# A nanobody on the helix and strand of a bacterial ACT domain

The surface this binder covers, on a bacterial ACT domain-containing protein, consists of one face of a helix, a neighbouring strand and short stretches of loop. Much of it is nonpolar, with an arginine on the helix and acidic residues on the strand. The binder is a nanobody of 124 residues.

Target sequence: MIAEPAAKPRTIVVRYEHAIDALDRVASILRRQRVRAEAFTAVASHDRATVQATIMFDSTDKTAARIVALLGRQVGVLAVEDWTSQTEDEADNGDDDSRL

Starting nanobody: QVQLQESGGGLVQAGGSLRLSCATSTHGRKILLQAWFRQAPGKEREFVAVLNLVDDDTDYANSVKNRFTISRDNAKNTVYLQMNSLKPEDTAVYYCAASTMVSPYYRDPSVYNWGQGTQVTVSS

Predicted starting complex, target first:
Amino acid sequence: MIAEPAAKPRTIVVRYEHAIDALDRVASILRRQRVRAEAFTAVASHDRATVQATIMFDSTDKTAARIVALLGRQVGVLAVEDWTSQTEDEADNGDDDSRL
Amino acid sequence: QVQLQESGGGLVQAGGSLRLSCATSTHGRKILLQAWFRQAPGKEREFVAVLNLVDDDTDYANSVKNRFTISRDNAKNTVYLQMNSLKPEDTAVYYCAASTMVSPYYRDPSVYNWGQGTQVTVSS
């Protein structure tokens, strides 16, 4: 049996410009990577200039990394964050804002 | 929380080489971008190089392209800046920068957490 990395729940937050076709472009990345969105919530900013989408899906580490990378290169995307819950063994870096 | 420590700065002759290191440690979310900026006396902090830690994509300021290389060692959570063919104009304090975001605005200083900087001096 070939040992495959296990799929894990992922939470990715993407912020993008509020364009007519932006939601479709974001969703098509999930489809092309063959993941099912378990949740997809998109909320426009107060000034309606941007949208923040929270996307939950199951995937391997490799697939999650590919989705983050593809989203980060998508036209109109402003930022992509990985909000996936982690144990200490899985974390490479913490979120430390002491320098700001 | 992101903590950054630069090392490897120093004095070098024009035409020489130097390798800067930036070690990171964090709690919570992963660092997704890591970059180098520099600041010469009396000038604004300027972008030098960025490494996207998700896909290893890179970008460089035109003034350093083909002379500097950004790279990483995943086992040590360390990013490097290899600086070759150094010129007196490269003299500056070099800052390591890191972000938990992937963003097309990676040349904007506001997207990063910062190290303390390491001095690089290139003698003419």
């Amino acid at each position: 049996m070939i040992a495959e990395p296990a799929a894990k729940p992922r939470t990715i937050v993407v912020r993008y410009e509020h364009a007519i076709d932006a939601l479709d472009r974001v969703a098509s990345i999930l489809r092309r990577q063959r993941v099912r969105a378990e949740a997809f919530t998109a909320v426009a900013s107060h000034d309606r200039a941007t949208v923040q989408a929270t996307i939950m899906f199951d995937s391997t580490d490799k697939t999650a990394a590919r989705i983050v990378a593809l989203l980060g290169r998508q036209v109109g995307v402003l930022a992509v964050e990985d909000w996936t819950s982690q144990t200490e063994d899985e974390a490479d870096n913490g979120d430390d804002d002491s320098r700001l | 929380q992101v903590q950054l420590q630069e090392s490897g700065g120093g004095l070098v002759q024009a035409g020489g080489s130097l390798r800067l290191s930036c070690a990171t440690s964090t709690h919570g979310r992963k660092i997704l971008l890591q970059a180098w900026f520099r600041q010469a006396p009396g000038k604004e902090r300027e972008f030098v190089a960025v490494l996207n830690l998700v896909d290893d994509d890179t970008d460089y300021a035109n003034s350093v392209k083909n002379r500097f290389t950004i790279s990483r060692d995943n086992a040590k959570n360390t990013v490097y800046l290899q600086m070759n063919s150094l010129k007196p104009e490269d003299t500056a304090v070099y800052y390591c920068a890191a972000s938990t975001m992937v963003s097309p605005y990676y040349r904007d200083p506001s997207v990063y957490n910062w190290g303390q900087g390491t001095q690089v001096t290139v003698s003419s």

Every structure and binding effect described here is predicted by computation, and none is measured. Residues are numbered sequentially along each chain, without an antibody numbering scheme.

At the start, the nanobody's CDR2 loop meets the target's helix at Ala65, Val68, Ala69 and Arg73. CDR3 runs along target residues Val77 to Glu81, and CDR1 reaches Glu81, Trp83 and Gln86. Each design alters the working design, the best so far, and is compared with it. All changed residues belong to the binder.

## Design 1: p.Val54Ala

Val54, in CDR2, rests on the target's Ala65 and Val68. Per the model, shortening it to alanine moves binding neither up nor down, and the working design stays as it is.

The nanobody shifts, and Ala54 lies against Val68 and Ala69. The contact gained may offset the one lost.

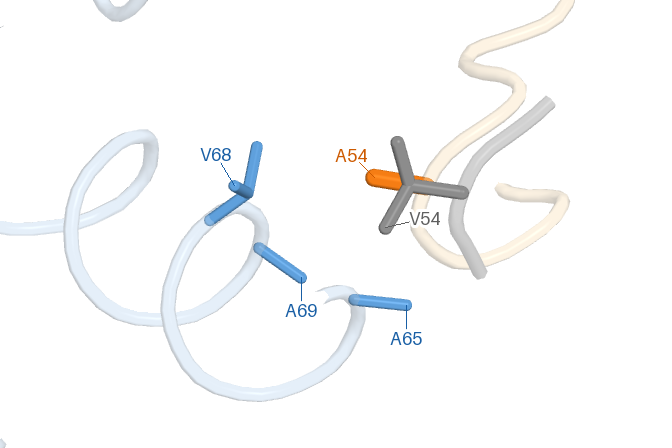
The p.Val54Ala change beside target Ala65, Val68 and Ala69, with the old side chain gray, the new one orange and the target's residues blue. Dashes in these pictures mark polar contacts in a single prediction; the text counts only contacts that most of the models share.

## Design 2: p.Thr100Gln and p.Tyr112Asn

In CDR3, Thr100 only grazes the target's Val80 and Glu81, and Tyr112 has no steady contact. Replacing them with glutamine and asparagine yields a binder predicted to grip less firmly, and both changes are dropped.

No reliable pose emerges. The original contacts do not explain the loss, although either residue might support the loop's shape.

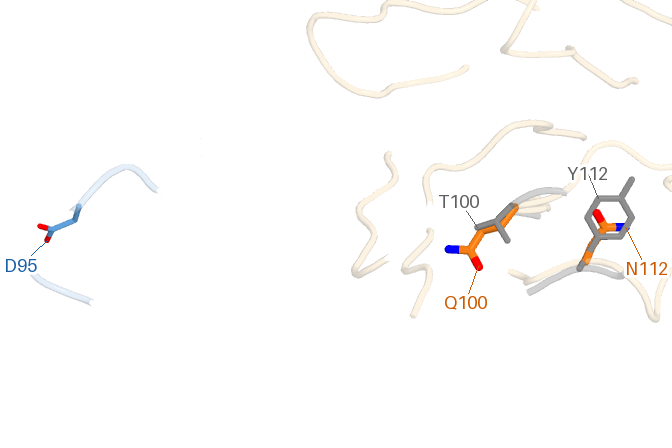
The p.Thr100Gln and p.Tyr112Asn changes, drawn with target Asp95.

## Design 3: p.Val102Leu

Val102, in CDR3, forms a backbone-to-backbone hydrogen bond with the target's Val80. The leucine variant is modelled as the stronger binder and becomes the working design.

Leu102 keeps that bond and also reaches Val68 on the helix, so the longer side chain probably helps by tying strand and helix contacts together. The pose shifts as well: the binder's Lys30 gains a salt bridge with the target's Asp82, while approaching the like-charged Arg10.

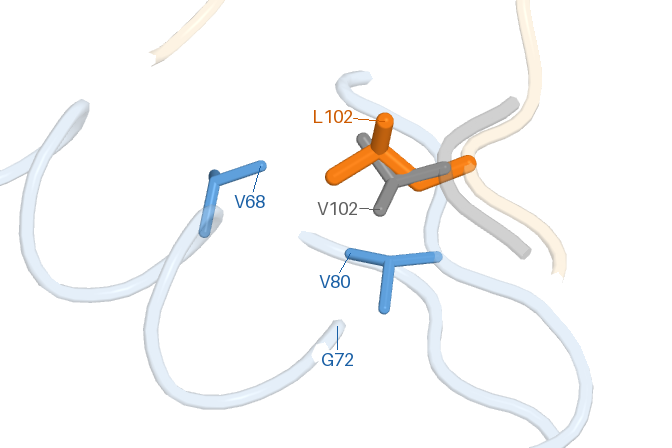
The p.Val102Leu change with target Val68, Gly72 and Val80.

## Design 4: p.Asp55Ser

Asp55, in CDR2, lies against the target's Ala69 and forms a salt bridge with Arg73. The computed verdict on serine here is a probable loss in affinity, so aspartate stays.

Short and uncharged, Ser55 hardly reaches either partner, and the binder's Leu102 loses its contact with Val68. The salt bridge may help seat the neighbouring loop as well as its own.

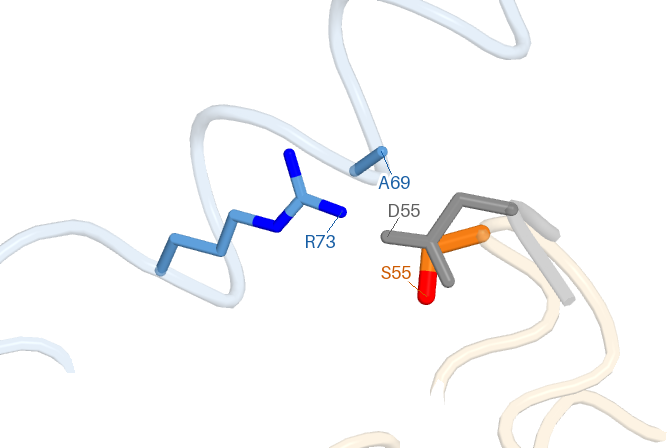
The p.Asp55Ser change with target Ala69 and Arg73.

## Design 5: p.Leu102Thr

Leu102 touches the target's Val68 and bonds through its backbone to Val80. The change to threonine is predicted to hurt binding and is not kept.

Thr102 retains the hydrogen bond and leans on Val80, but no longer reaches Val68. The binder's Pro104 also loses contact with the target's Leu78. A shorter, more polar side chain seems less able to span strand and helix.

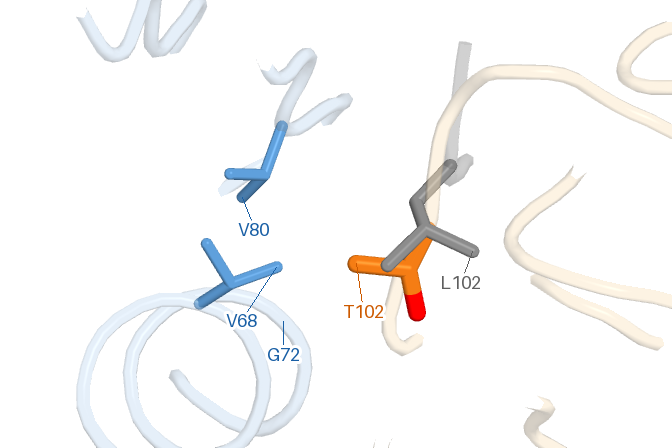
The p.Leu102Thr change with target Val68, Gly72 and Val80.

## Design 6: p.Met101Asn and p.Ser103Glu

In CDR3, Met101 lies across the target's Ala79 and Glu81, while Ser103 hydrogen-bonds to the backbone of Leu78. With asparagine and glutamate in their places, modelled binding falls steeply, and the pair is discarded.

The variant has no dependable pose. Asparagine offers less nonpolar surface, and glutamate lacks serine's hydrogen-donating hydroxyl. Either could be responsible.

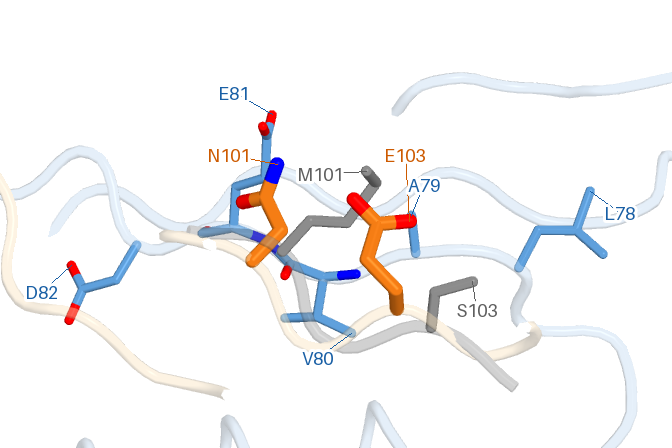
The p.Met101Asn and p.Ser103Glu variant laid onto the earlier design's pose, with target Leu78, Ala79, Val80, Glu81 and Asp82.

## Design 7: p.Val54Tyr and p.Pro104Ile

Val54 now touches the target's Ala65, Val68 and Ala69, and Pro104, in CDR3, rests on Leu78. Tyrosine and isoleucine at these positions yield a binder expected to grip far less firmly. Neither is carried forward.

The model cannot place the nanobody with confidence. Tyrosine may crowd the helix, or losing proline may loosen CDR3, and this design cannot separate the two effects.

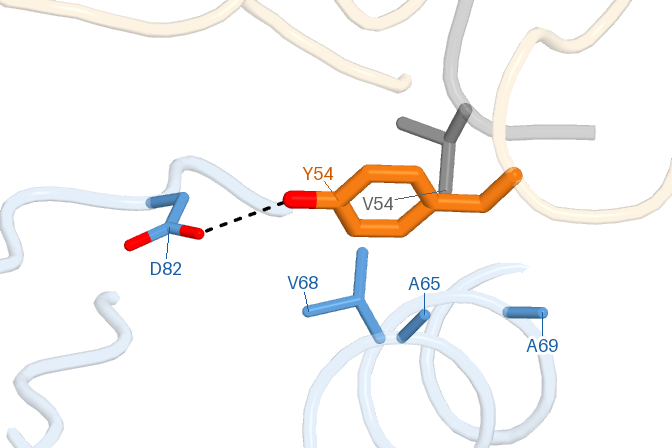
The p.Val54Tyr change with target Ala65, Val68, Ala69 and Asp82.

## Design 8: p.Asp55Gln

Asp55 sits on the target's Ala69 and pairs with Arg73. The glutamine variant is predicted to be much the weaker binder and is set aside.

No trustworthy pose is found. Glutamine, like serine, cannot form a salt bridge, which suggests that the negative charge matters. Its greater length might add to the cost.

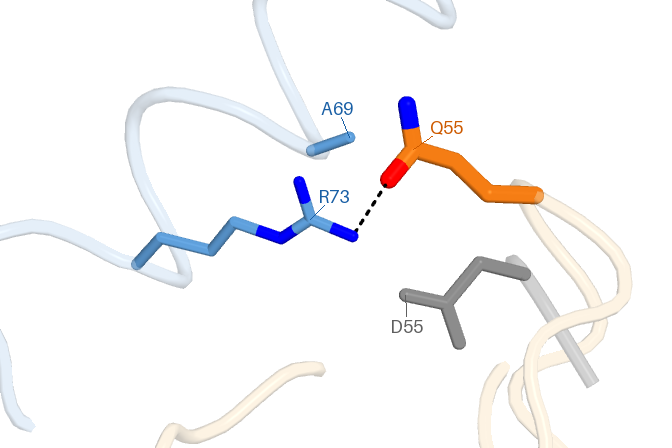
The p.Asp55Gln change with target Ala69 and Arg73.

## Design 9: p.Val54Ala

Alanine again replaces Val54, which touches the target's Ala65, Val68 and Ala69, this time in a binder carrying Leu102. The calculation points to a probable gain in affinity, and this becomes the working design.

Ala54 keeps contact with Val68 and Ala69, and the binder's Leu32, in CDR1, now reaches Val68 too. The smaller side chain may let its neighbours settle against the helix. Since the same change is neutral in design 1, its value appears to depend on Leu102 or the pose that comes with it.

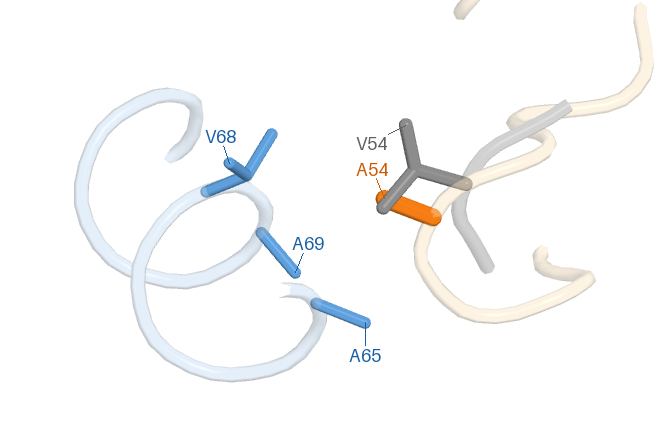
The p.Val54Ala change with target Ala65, Val68 and Ala69.

## Design 10: p.Arg29Met

Arg29, in CDR1, forms a salt bridge with the target's Glu81 and lies against Trp83. The change to methionine hurts predicted binding, so arginine remains.

Met29 preserves the contact with Trp83 but cannot pair with Glu81. The loss of positive charge beside this acidic stretch is the likely cause.

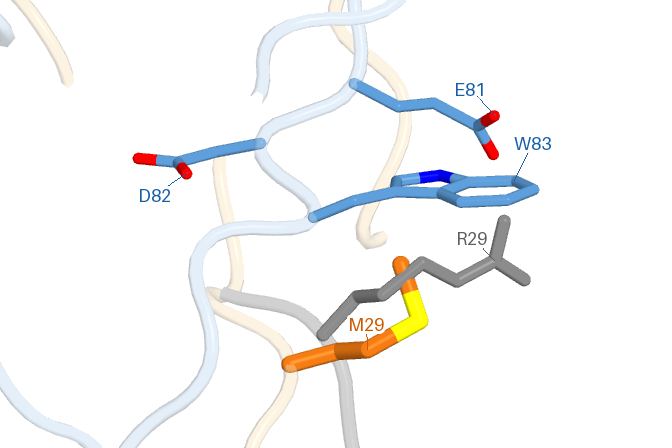
The p.Arg29Met change with target Glu81, Asp82 and Trp83.

## Design 11: p.Ala54Ile

Ala54 rests on the target's Val68 and Ala69. Per the model, isoleucine here moves binding sharply downward, and alanine is retained.

Ile54 touches Ala65 in addition to those residues, but the binder's Leu32 loses Val68. The branched side chain may prop the nanobody away from the helix, so more contact at one position need not improve the whole interface.

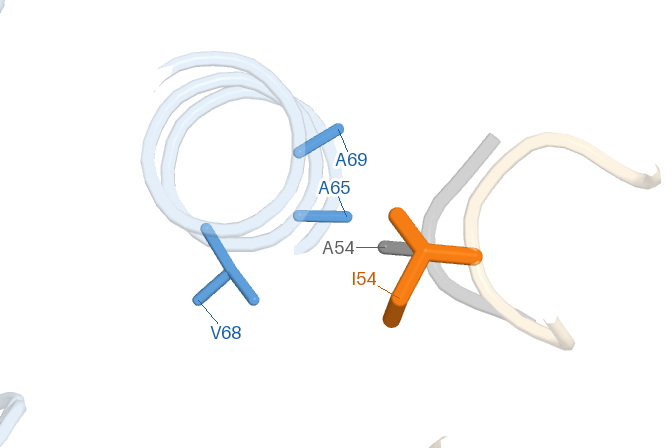
The p.Ala54Ile change with target Ala65, Val68 and Ala69.

## Design 12: p.Asp57Ala and p.Ser103Asp

Asp57, in CDR2, now has a salt bridge to the target's Arg73, and Ser103 bonds to the backbone of Leu78. Changing them to alanine and aspartate, respectively, yields a far looser predicted grip, and both changes are dropped.

The pose shifts, leaving Ala57 and Asp103 only brushing those partners. A new backbone hydrogen bond between the binder's Lys30 and the target's Asp82 evidently does not compensate. Each change removes a polar interaction, so neither can be blamed alone.

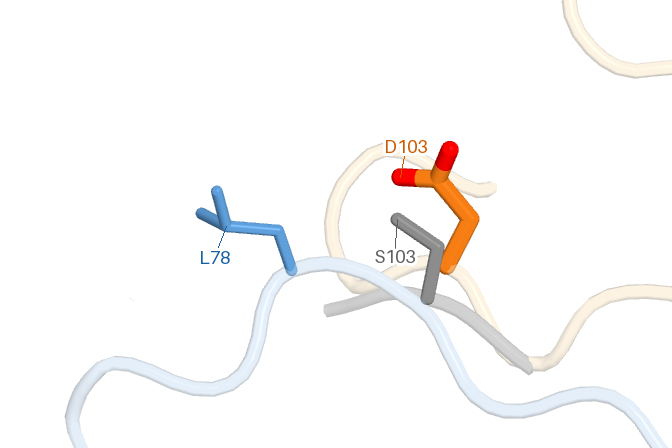
The p.Ser103Asp change with target Leu78.

## Design 13: p.Leu32Tyr and p.Asp55Glu

Leu32 touches the target's Val68 and Glu81, while Asp55 contacts Ala69 and pairs with Arg73. The variant with tyrosine and glutamate is modelled as neither stronger nor weaker, and the working design stands.

In a shifted pose, Tyr32 lies against Val68 and Asp82, and Glu55 keeps the salt bridge but leaves Ala69. The binder's Thr100 gains a hydrogen bond to Glu81, while its Asp57 loses the bridge to Arg73. These exchanges may roughly cancel, and the result fits a preference for an acid at position 55.

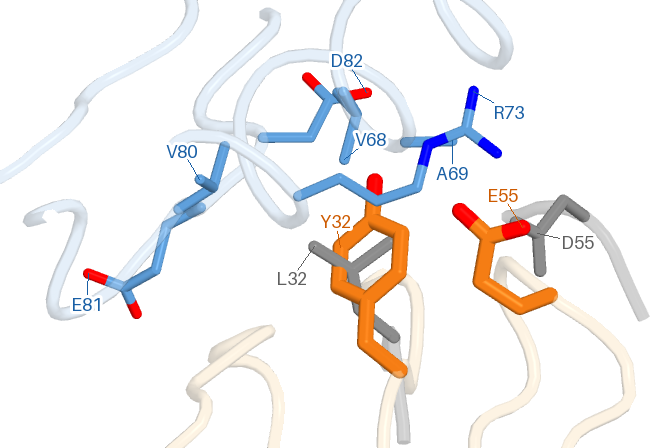
The p.Leu32Tyr and p.Asp55Glu changes with target Val68, Ala69, Arg73, Val80, Glu81 and Asp82.

## Design 14: p.Thr100Ile and p.Met101Phe

Thr100 skims the target's Val80, Glu81 and Asp82, and Met101 lies on Ala79 and Glu81. With isoleucine and phenylalanine here, the prediction is a probable large loss in affinity, and neither change is kept.

The pose is too uncertain to interpret. Added bulk might keep CDR3 from lying along the strand, but that is conjecture.

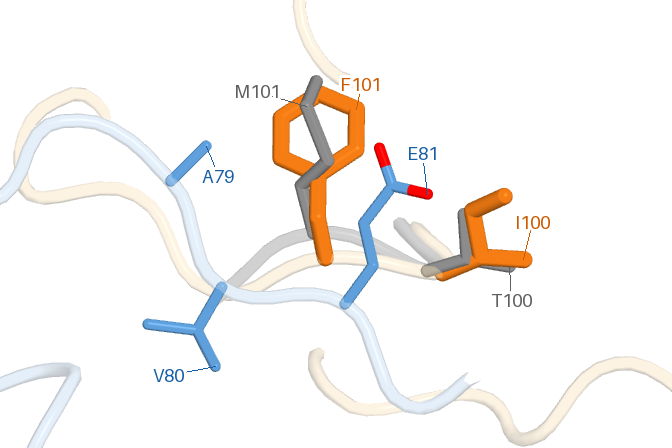
The p.Thr100Ile and p.Met101Phe changes with target Ala79, Val80 and Glu81.

## Design 15: p.Met101Leu and p.Ser103Thr

Met101 covers the target's Ala79 and Glu81, and Ser103 bonds to the backbone of Leu78. Together, the changes to leucine and threonine are predicted to help binding, and both enter the working design.

Leu101 stays on Glu81, while Thr103 keeps the hydrogen bond and takes over the contact with Ala79. Threonine retains a hydroxyl and adds a methyl group, which plausibly suits this site, though the gain belongs to the pair.

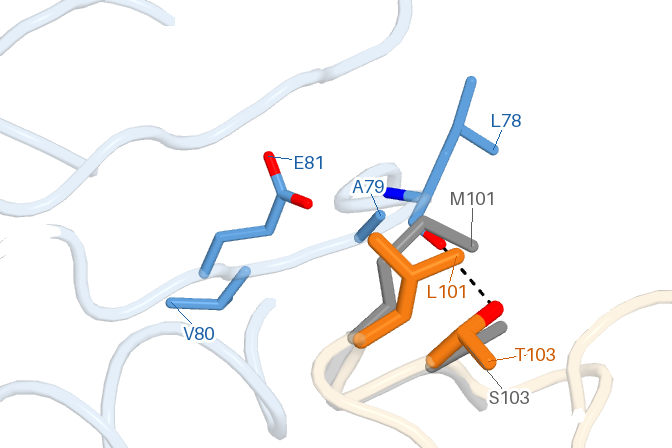
The p.Met101Leu and p.Ser103Thr changes with target Leu78, Ala79, Val80 and Glu81.

## Design 16: p.Leu102Lys

Leu102 now lies against the target's Val68 and Gly72, with its backbone still bonded to Val80. With lysine in its place, computed binding drops steeply, and leucine stays.

No convincing pose results. Lysine has the reach, but it would probably bury a charge in a nonpolar site.

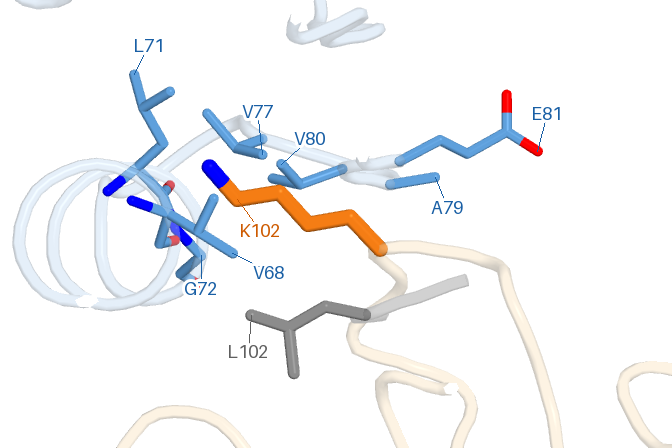
The p.Leu102Lys variant laid onto the earlier design's pose, with target Val68, Leu71, Gly72, Val77, Ala79, Val80 and Glu81.

## The resulting nanobody

The best overall is design 15, which carries p.Val54Ala, p.Met101Leu, p.Val102Leu and p.Ser103Thr. It is predicted to bind far better than the starting nanobody, with moderate confidence in the modelled interface.

Final nanobody: QVQLQESGGGLVQAGGSLRLSCATSTHGRKILLQAWFRQAPGKEREFVAVLNLADDDTDYANSVKNRFTISRDNAKNTVYLQMNSLKPEDTAVYYCAASTLLTPYYRDPSVYNWGQGTQVTVSS

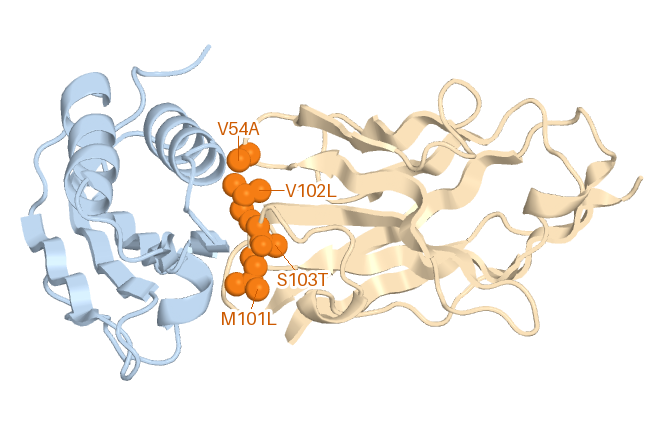
The whole final complex, with the target pale blue, the binder pale orange and the side chains that differ from the start shown as orange spheres.

## What this target wants from a binder

The predictions favor a CDR3 that follows the target's strand and reaches across to its helix. Leucine at binder position 102 does both, bonding through its backbone to Val80 while its side chain meets Val68 and Gly72. Beside it, the favored combination is leucine at 101, resting on Glu81, and threonine at 103, a small hydroxyl-bearing residue that bonds to the Leu78 backbone. The binder's Pro104 and Tyr105 cover Leu78, though neither is tested alone.

On the helix, the predictions favor alanine at 54 once Leu102 is present, apparently leaving the binder's Leu32 room to reach Val68. They also favor negative charge facing the target's Arg73, supplied by Asp55 and, on less direct evidence, Asp57. Arginine is preferred to methionine at 29, near the target's Glu81 and Trp83, although the final model retains only its contact with Trp83.

The changes to avoid are bulk at 54, a neutral residue at 55, and a short polar or charged one at 102. Acids at 103 and replacements for Thr100 also appear only in designs predicted to be weaker, but always alongside another change, so those warnings are less certain.